# A nanobody against a Halomonas tail assembly chaperone

An arginine on one helix of the Halomonas tail assembly chaperone met the starting nanobody in an unusual way, touching both its CDR3 loop and its framework. Around that arginine lay a mostly helical site that mixed charged and nonpolar side chains. Every structure and outcome here was computed, with nothing measured at the bench.

The target, possibly one domain of the full protein: MPYVVKEVPDIWVDVEIHTPGMDEPESLHARWRLYPYPEARARVEAIQAGEIEDEQLVEEDLLELSGALTADGKPLPHCQELVDDVMHKTYARRALILSWYRAQEGRAAAAEKN

The starting nanobody: EVQLQASGGGFVQPGGSLRLSCAASGSDFSSYSIGWFRQAPGKEREFVSAISDGIFPLSYYADSVKGRFTISRDNSKNTVYLQMNSLRAEDTATYYCAPVDILTLVPLYDYWGQGTQVTVSS

This is the structural model for those sequences.
Amino acid sequence: MPYVVKEVPDIWVDVEIHTPGMDEPESLHARWRLYPYPEARARVEAIQAGEIEDEQLVEEDLLELSGALTADGKPLPHCQELVDDVMHKTYARRALILSWYRAQEGRAAAAEKN
Amino acid sequence: EVQLQASGGGFVQPGGSLRLSCAASGSDFSSYSIGWFRQAPGKEREFVSAISDGIFPLSYYADSVKGRFTISRDNSKNTVYLQMNSLRAEDTATYYCAPVDILTLVPLYDYWGQGTQVTVSS
Repeated sequence: MPYVVKEVPDIWVDVEIHTPGMDEPESLHARWRLYPYPEARARVEAIQAGEIEDEQLVEEDLLELSGALTADGKPLPHCQELVDDVMHKTYARRALILSWYRAQEGRAAAAEKN
Repeated sequence: EVQLQASGGGFVQPGGSLRLSCAASGSDFSSYSIGWFRQAPGKEREFVSAISDGIFPLSYYADSVKGRFTISRDNSKNTVYLQMNSLRAEDTATYYCAPVDILTLVPLYDYWGQGTQVTVSS
């Protein structure tokens, strides 16, 4: 298929969380804002310089989380409480932040038809 | 599996700097996340720093080295670097590099290869 000139403003990526005590990883999906390469590069440099902290990155760029469940096993849709829960836990926070970098590389989530 | 060799250690005064290199042999270096670990005599090996694969690599640091050490990579040279500034006596150790799972910071393999000695002494 030929390449079509277009803009892709956001992308879904996998978030693989390694919860302590579990043999298998848990999964979320995150929809992140996707930047053109020069802007993505500048944003990475600002993060490295300490000018953008994790909370700011999430606030500005994270559009949606999906795939979470409540303790009862019911779907938990995107909400600030879910974002706060993930960011509060070192192991979950690490996975979410890594997924922003994966998003900027265009590493889309696997097909979600499962 | 990738083979990694750490080098660049030496003797340095407190406050000094060293740059360690982790050079890969074998294929597919750019797809590996790489971690630095260190072990002082009589102590357990501990995590120092890690850098992810990809064109936008994410870096992690142990709290004891944040602000003093900088990890970087050059995939064209199959090498990861650890720039160590403001060195302290407690940084004295043998330093090793290994491929890691970037999400857990755990080495992928049981093999550690030879390390490089860093000695910080007045």

Numbering runs sequentially along each chain and follows no antibody scheme. That arginine was the target's Arg94. Each mutant was made from the running best and compared with it, and all substitutions were in the binder.

## The CDR2 turn and the CDR3 tip

The first mutant, p.Gly54Tyr with p.Ile55His, ranked far worse. In CDR2, Gly54 had only grazed the target's Glu105 and Arg107, while Ile55 lay against Glu105 and hydrogen-bonded through its backbone to Arg41 and Glu105. The mutant could not be placed reliably. Glycine allows turns that larger residues resist, so its loss may have distorted the loop.

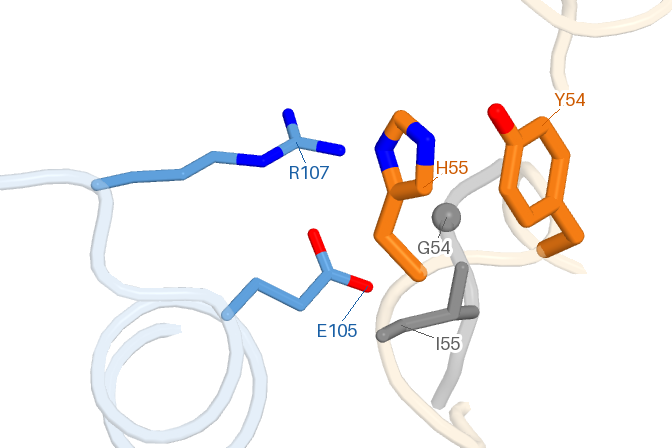
Substitutions p.Gly54Tyr and p.Ile55His laid onto the earlier pose near Glu105 and Arg107, with old side chains gray, new ones orange and target residues blue. Dashes in these pictures mark polar contacts in a single prediction; a bond that most other predictions lack is treated as absent in the text.

In CDR3, p.Ile102Asp with p.Thr104Asp had a strongly negative predicted effect. Ile102 had covered the target's Leu98 and Thr104 had rested on its His18, but the mutant found no dependable pose. A carboxylate is a poor partner for leucine, and added negative charge may also have been unwelcome near the target's Glu16.

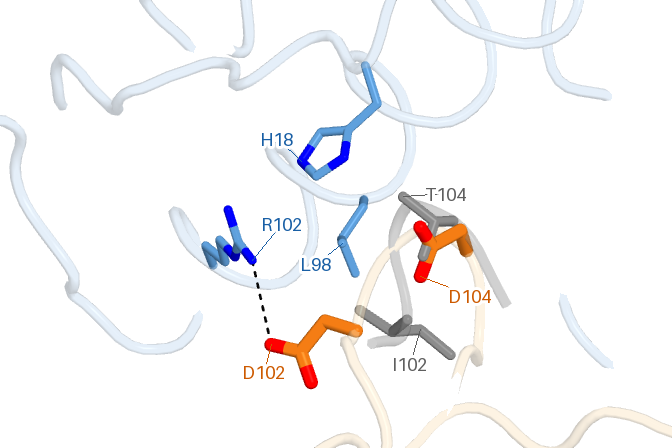
Substitutions p.Ile102Asp and p.Thr104Asp with the target's His18, Leu98 and Arg102.

On its own, p.Leu103Met was predicted to destabilize the complex. Methionine kept leucine's contacts with the target's Glu16, His18, Ala95 and Leu98, but the backbone hydrogen bond to Arg94 disappeared. That bond may have mattered more than the nonpolar coverage.

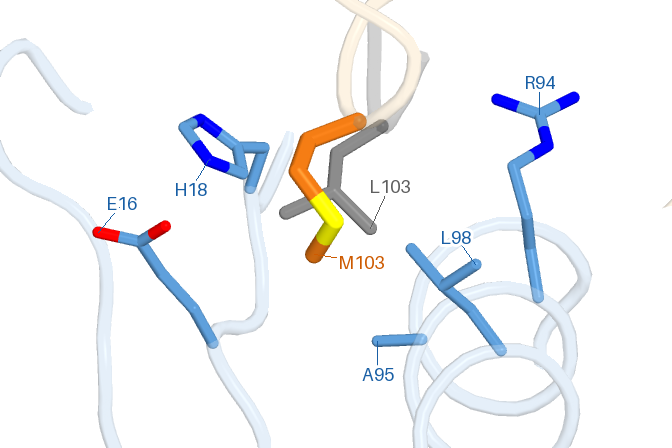
Substitution p.Leu103Met among the target's Glu16, His18, Arg94, Ala95 and Leu98.

## CDR2 against the helices

With p.Phe56Ile and p.Ile102Arg, the nanobody was much less likely to bind, by the model. Phe56 had occupied a pocket formed by the target's Tyr37, Ala40, Arg41, Val44, Gln104 and Glu105, with a backbone hydrogen bond to Glu105. No convincing arrangement remained. Isoleucine may have underfilled the pocket, and arginine put a charge where the target offered Leu98.

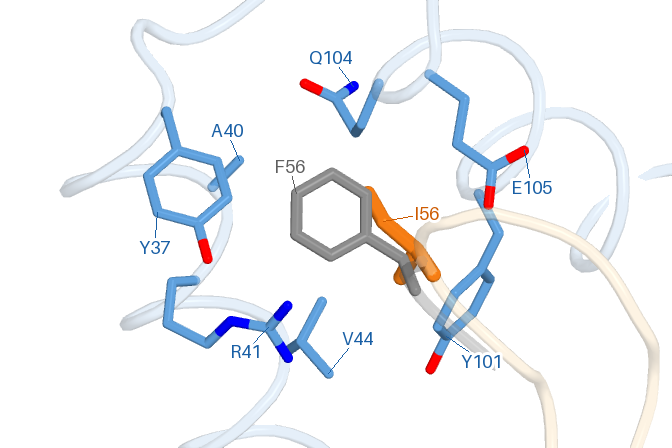
Substitution p.Phe56Ile laid onto the earlier pose, with target residues including Tyr37, Arg41 and Val44.

The pair p.Ile55Leu and p.Leu58Pro ranked about the same and was not kept. Leu55 preserved the backbone bonds and Glu105 contact while also reaching the target's Tyr37. Pro58, like leucine before it, sat against the target's Leu98 and Tyr101, and the binder's Ser52 gained a hydrogen bond to Arg102. Both positions stayed nonpolar, which may explain the tolerance.

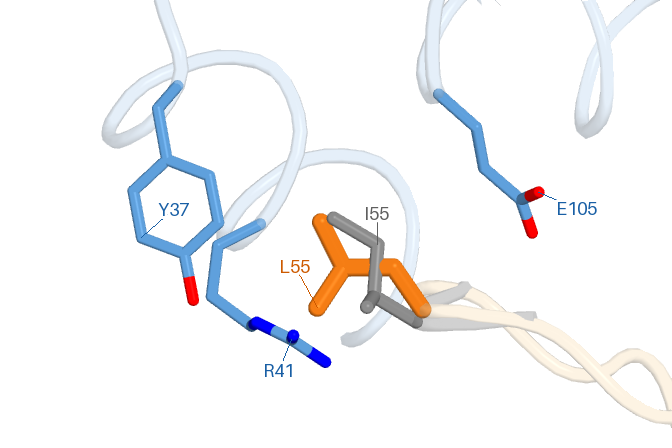
Substitution p.Ile55Leu beside the target's Tyr37, Arg41 and Glu105.

The modelled interface deteriorated sharply with p.Phe56Ser and p.Leu103Val, and the pose became uncertain. Serine is too small to replace a ring in the Val44 pocket, and valine has less reach than leucine toward the target's His18 and Leu98. Either could have been responsible.

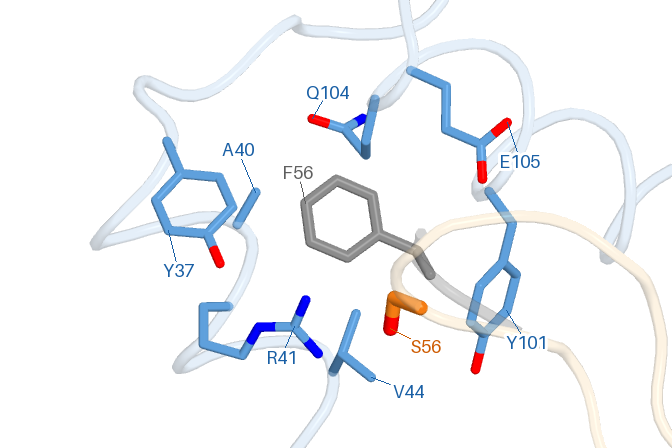
Substitution p.Phe56Ser laid onto the earlier pose, with target residues including Ala40, Val44 and Gln104.

Combining p.Ile55Phe and p.Thr104Ser gave a mutant that ranked worse. Without a trustworthy pose, neither the bonds from position 55 to the target's Arg41 and Glu105 nor the contact from position 104 to His18 could be confirmed. A ring may have fitted position 55 less easily than an aliphatic chain.

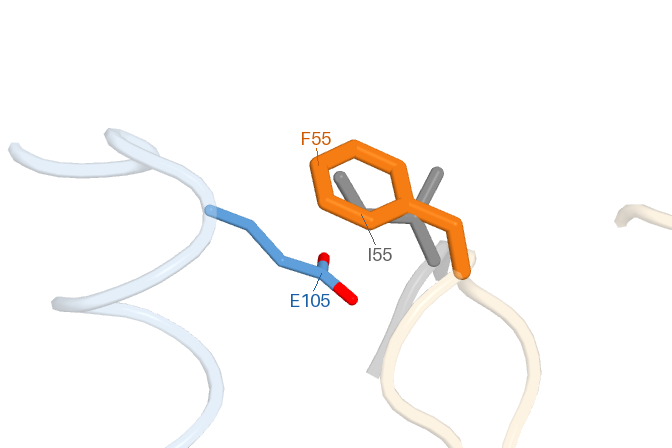
Substitution p.Ile55Phe next to the target's Glu105.

## The arginines and the histidine

Together, p.Asp53Thr and p.Leu103Ile were predicted to destabilize the complex severely. Asp53 in CDR2 had formed salt bridges with the target's Arg102 and Arg107, which neutral threonine cannot do. Lost charge pairing was a plausible cause, but no firm pose emerged to separate it from the reshaped side chain at 103.

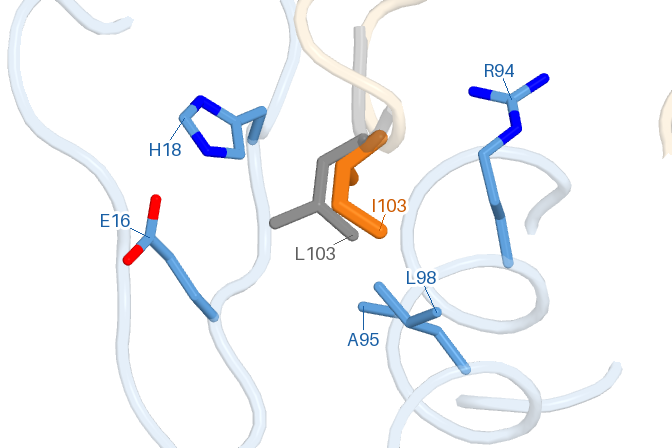
Substitution p.Leu103Ile laid onto the earlier pose near the target's His18, Arg94 and Leu98.

For p.Leu58Ile with p.Leu103Thr, the predicted effect was positive, and this mutant became the running best. Ile58 kept the contacts with the target's Leu98 and Tyr101. Thr103 gave up packing against Glu16 and Ala95, but hydrogen-bonded to His18 while retaining Leu98 and the backbone bond to Arg94. The binder's Ile102 also gained a backbone bond to Arg94. A small polar residue seemed to suit this partly polar spot, although the credit belonged to the pair.

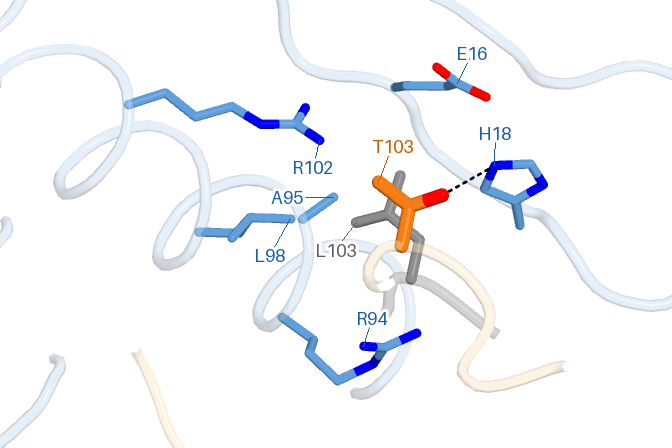
Substitution p.Leu103Thr with target residues including His18, Arg94 and Leu98.

The mutant carrying p.Gly54Ser and p.Thr104Ile ranked far worse and could not be positioned with confidence. Even serine may have constrained the turn beside the target's Glu105 and Arg107, while isoleucine replaced a hydroxyl with nonpolar bulk next to His18.

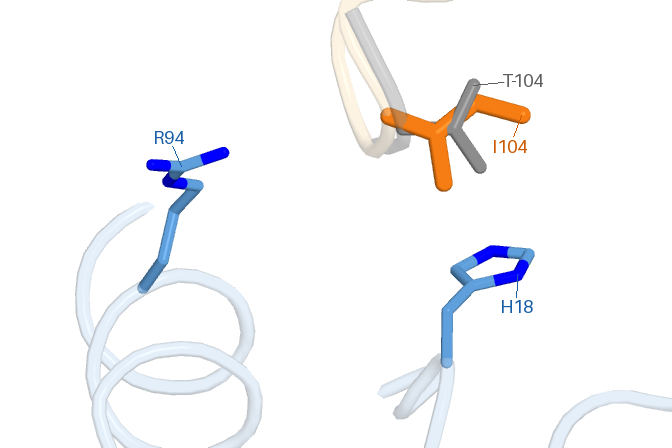
Substitution p.Thr104Ile near the target's His18 and Arg94.

With p.Phe56Trp and p.Thr104Asp, the modelled interface deteriorated. Tryptophan stayed in the pocket and reached the target's Tyr101, but lost both the packing and the backbone bond with Glu105, perhaps because the larger ring shifted the loop. Asp104 still lay against His18, so the contacts revealed no cost there.

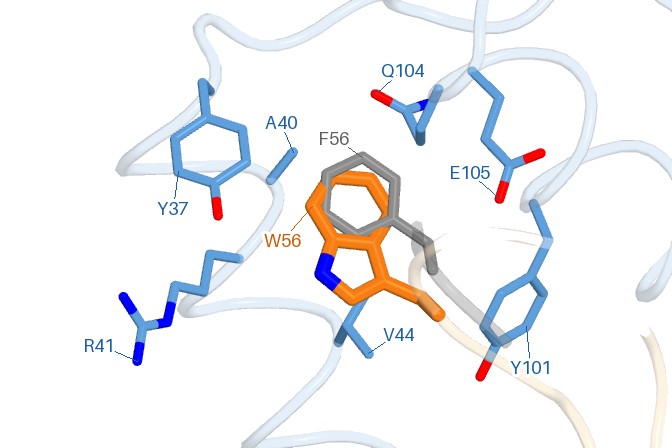
Substitution p.Phe56Trp with target residues including Val44, Tyr101 and Glu105.

Introducing p.Gly54Arg and p.Leu105Lys made binding far less likely, by the model, and left no settled pose. The binder's Leu105 had leaned on the target's Arg94, and Gly54 had been near Arg107. Each substitution thus brought a positive charge toward an arginine, so repulsion was a reasonable suspect.

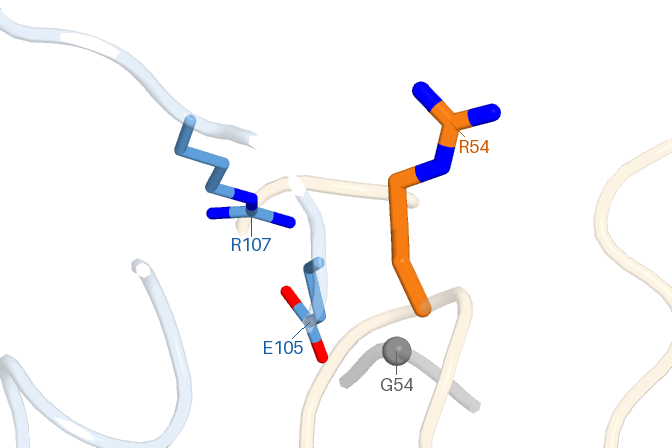
Substitution p.Gly54Arg beside the target's Glu105 and Arg107.

The pair p.Thr103Asn and p.Thr104Ser ranked better and took over as the running best. Asn103 kept the backbone bond to the target's Arg94 and packed against Glu16, dropping threonine's His18 bond and Leu98 contact. Ser104 remained on His18, while the binder's Asp101 now sat near the like-charged Glu16. These contacts did not explain the gain. Serine's presence here did suggest that Phe55 had been the larger problem in their earlier pairing.

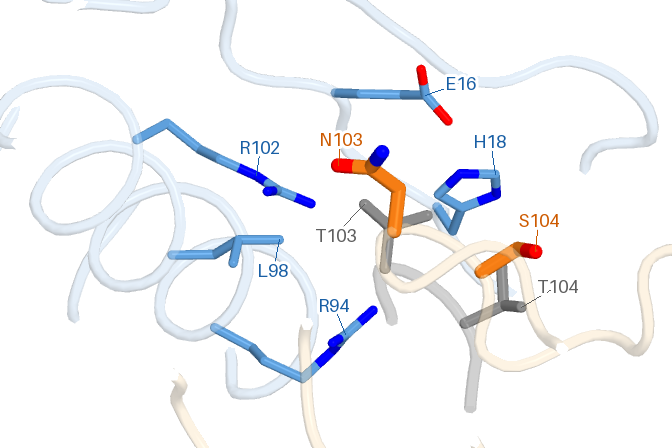
Substitutions p.Thr103Asn and p.Thr104Ser with target residues including Glu16, His18 and Arg94.

## Around the pocket and the strand

The predicted effect of p.Phe56Asn with p.Asn103Glu was strongly negative, and the pose was unresolved. Asparagine offered a small amide to a pocket that had held a ring. Glutamate put negative charge at a position that had touched the target's Glu16. Both were plausible mismatches.

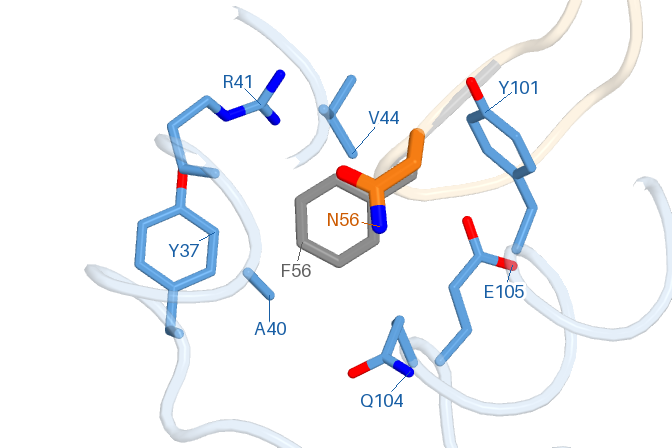
Substitution p.Phe56Asn laid onto the earlier pose, with target residues including Tyr37, Val44 and Glu105.

The single substitution p.Pro57Tyr was predicted to stabilize the complex and was carried forward. Pro57 in CDR2 had only brushed the target's Gln48 and Tyr101. Tyr57 made a backbone hydrogen bond to Gln48, and neighbouring Ile58 renewed its packing on Leu98. Proline lacks a backbone NH and restricts the chain, so removing it may have mattered more than adding tyrosine's ring.

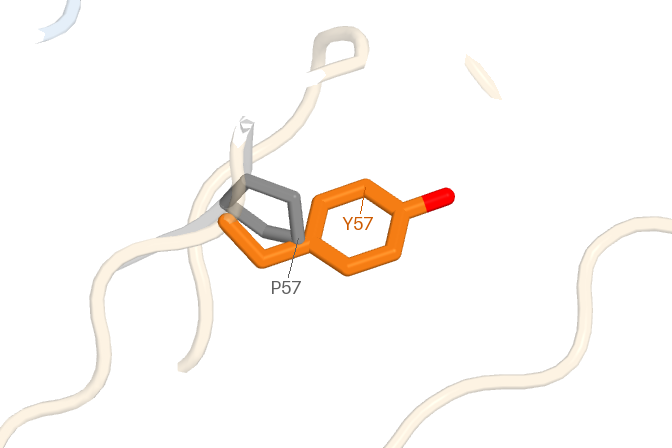
Substitution p.Pro57Tyr, with no target residue close enough to be drawn.

A mutant with p.Phe56Trp and p.Asn103Ser ranked far worse. Tryptophan filled the pocket and hydrogen-bonded to the backbone of the target's Tyr101, but the backbone bond to Glu105 was again missing. Ser103 kept its backbone bond to Arg94 and lost the Glu16 contact. The Tyr57 bond to Gln48 and Ile58's packing on Leu98 also vanished, suggesting that CDR2 had been displaced.

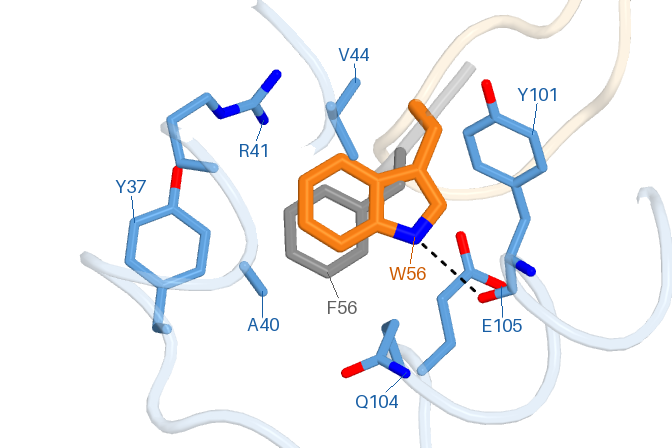
Substitution p.Phe56Trp among target residues including Arg41, Tyr101 and Glu105.

With p.Asp101Tyr alone, the modelled interface deteriorated greatly. The substitution removed the like-charge pairing with the target's Glu16, but the new tyrosine made no consistent contact with the target. The contacts did not account for the loss; the aspartate may have helped shape CDR3.

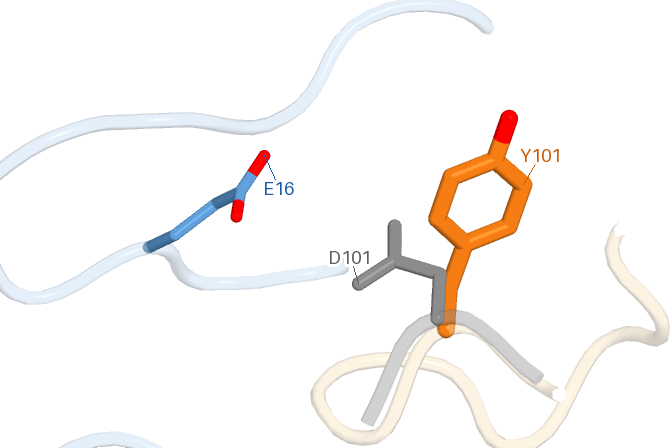
Substitution p.Asp101Tyr with the target's Glu16.

## The whole interface

The best design overall carried p.Pro57Tyr, p.Leu58Ile, p.Leu103Asn and p.Thr104Ser. It ranked far better than the start, and its interface was predicted with confidence.

Its sequence: EVQLQASGGGFVQPGGSLRLSCAASGSDFSSYSIGWFRQAPGKEREFVSAISDGIFYISYYADSVKGRFTISRDNSKNTVYLQMNSLRAEDTATYYCAPVDINSLVPLYDYWGQGTQVTVSS

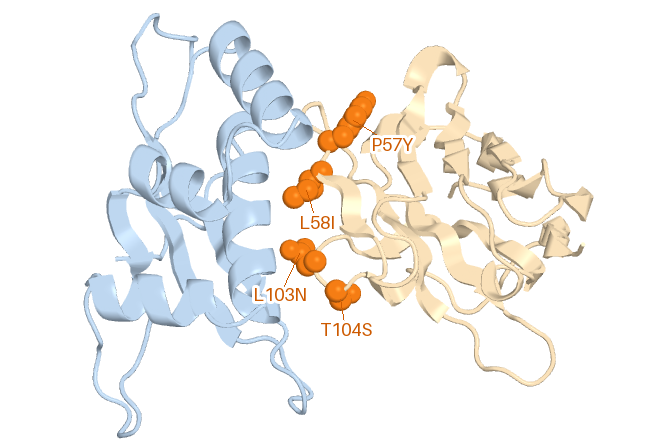
The final complex, with the target pale blue, the binder pale orange and side chains that differ from the start shown as orange spheres.

In CDR2, the predictions favored phenylalanine at binder position 56, in the pocket around the target's Val44. Asp53 paired with Arg102 and Arg107, glycine occupied the turn at 54, and an aliphatic residue at 55 presented its backbone to Arg41 and Glu105. Position 57 did better with tyrosine, whose backbone bonded to Gln48, and position 58 suited a nonpolar residue over the target's Leu98 and Tyr101.

In CDR3, they favored nonpolar Ile102 over the target's Leu98, with small, neutral polar residues at 103 and 104 by Glu16 and His18, best as asparagine and serine. The target's Arg94 was the hub, held by the backbones of binder residues 102 and 103, by Leu105 and by framework Tyr60.

The predictions argued against tyrosine in place of Asp101, despite that aspartate's apparently awkward charge. They also disfavored replacing Gly54, Phe56 or Asp53, and adding charge at binder positions 102 to 105, though those lessons all came from paired substitutions and are less certain.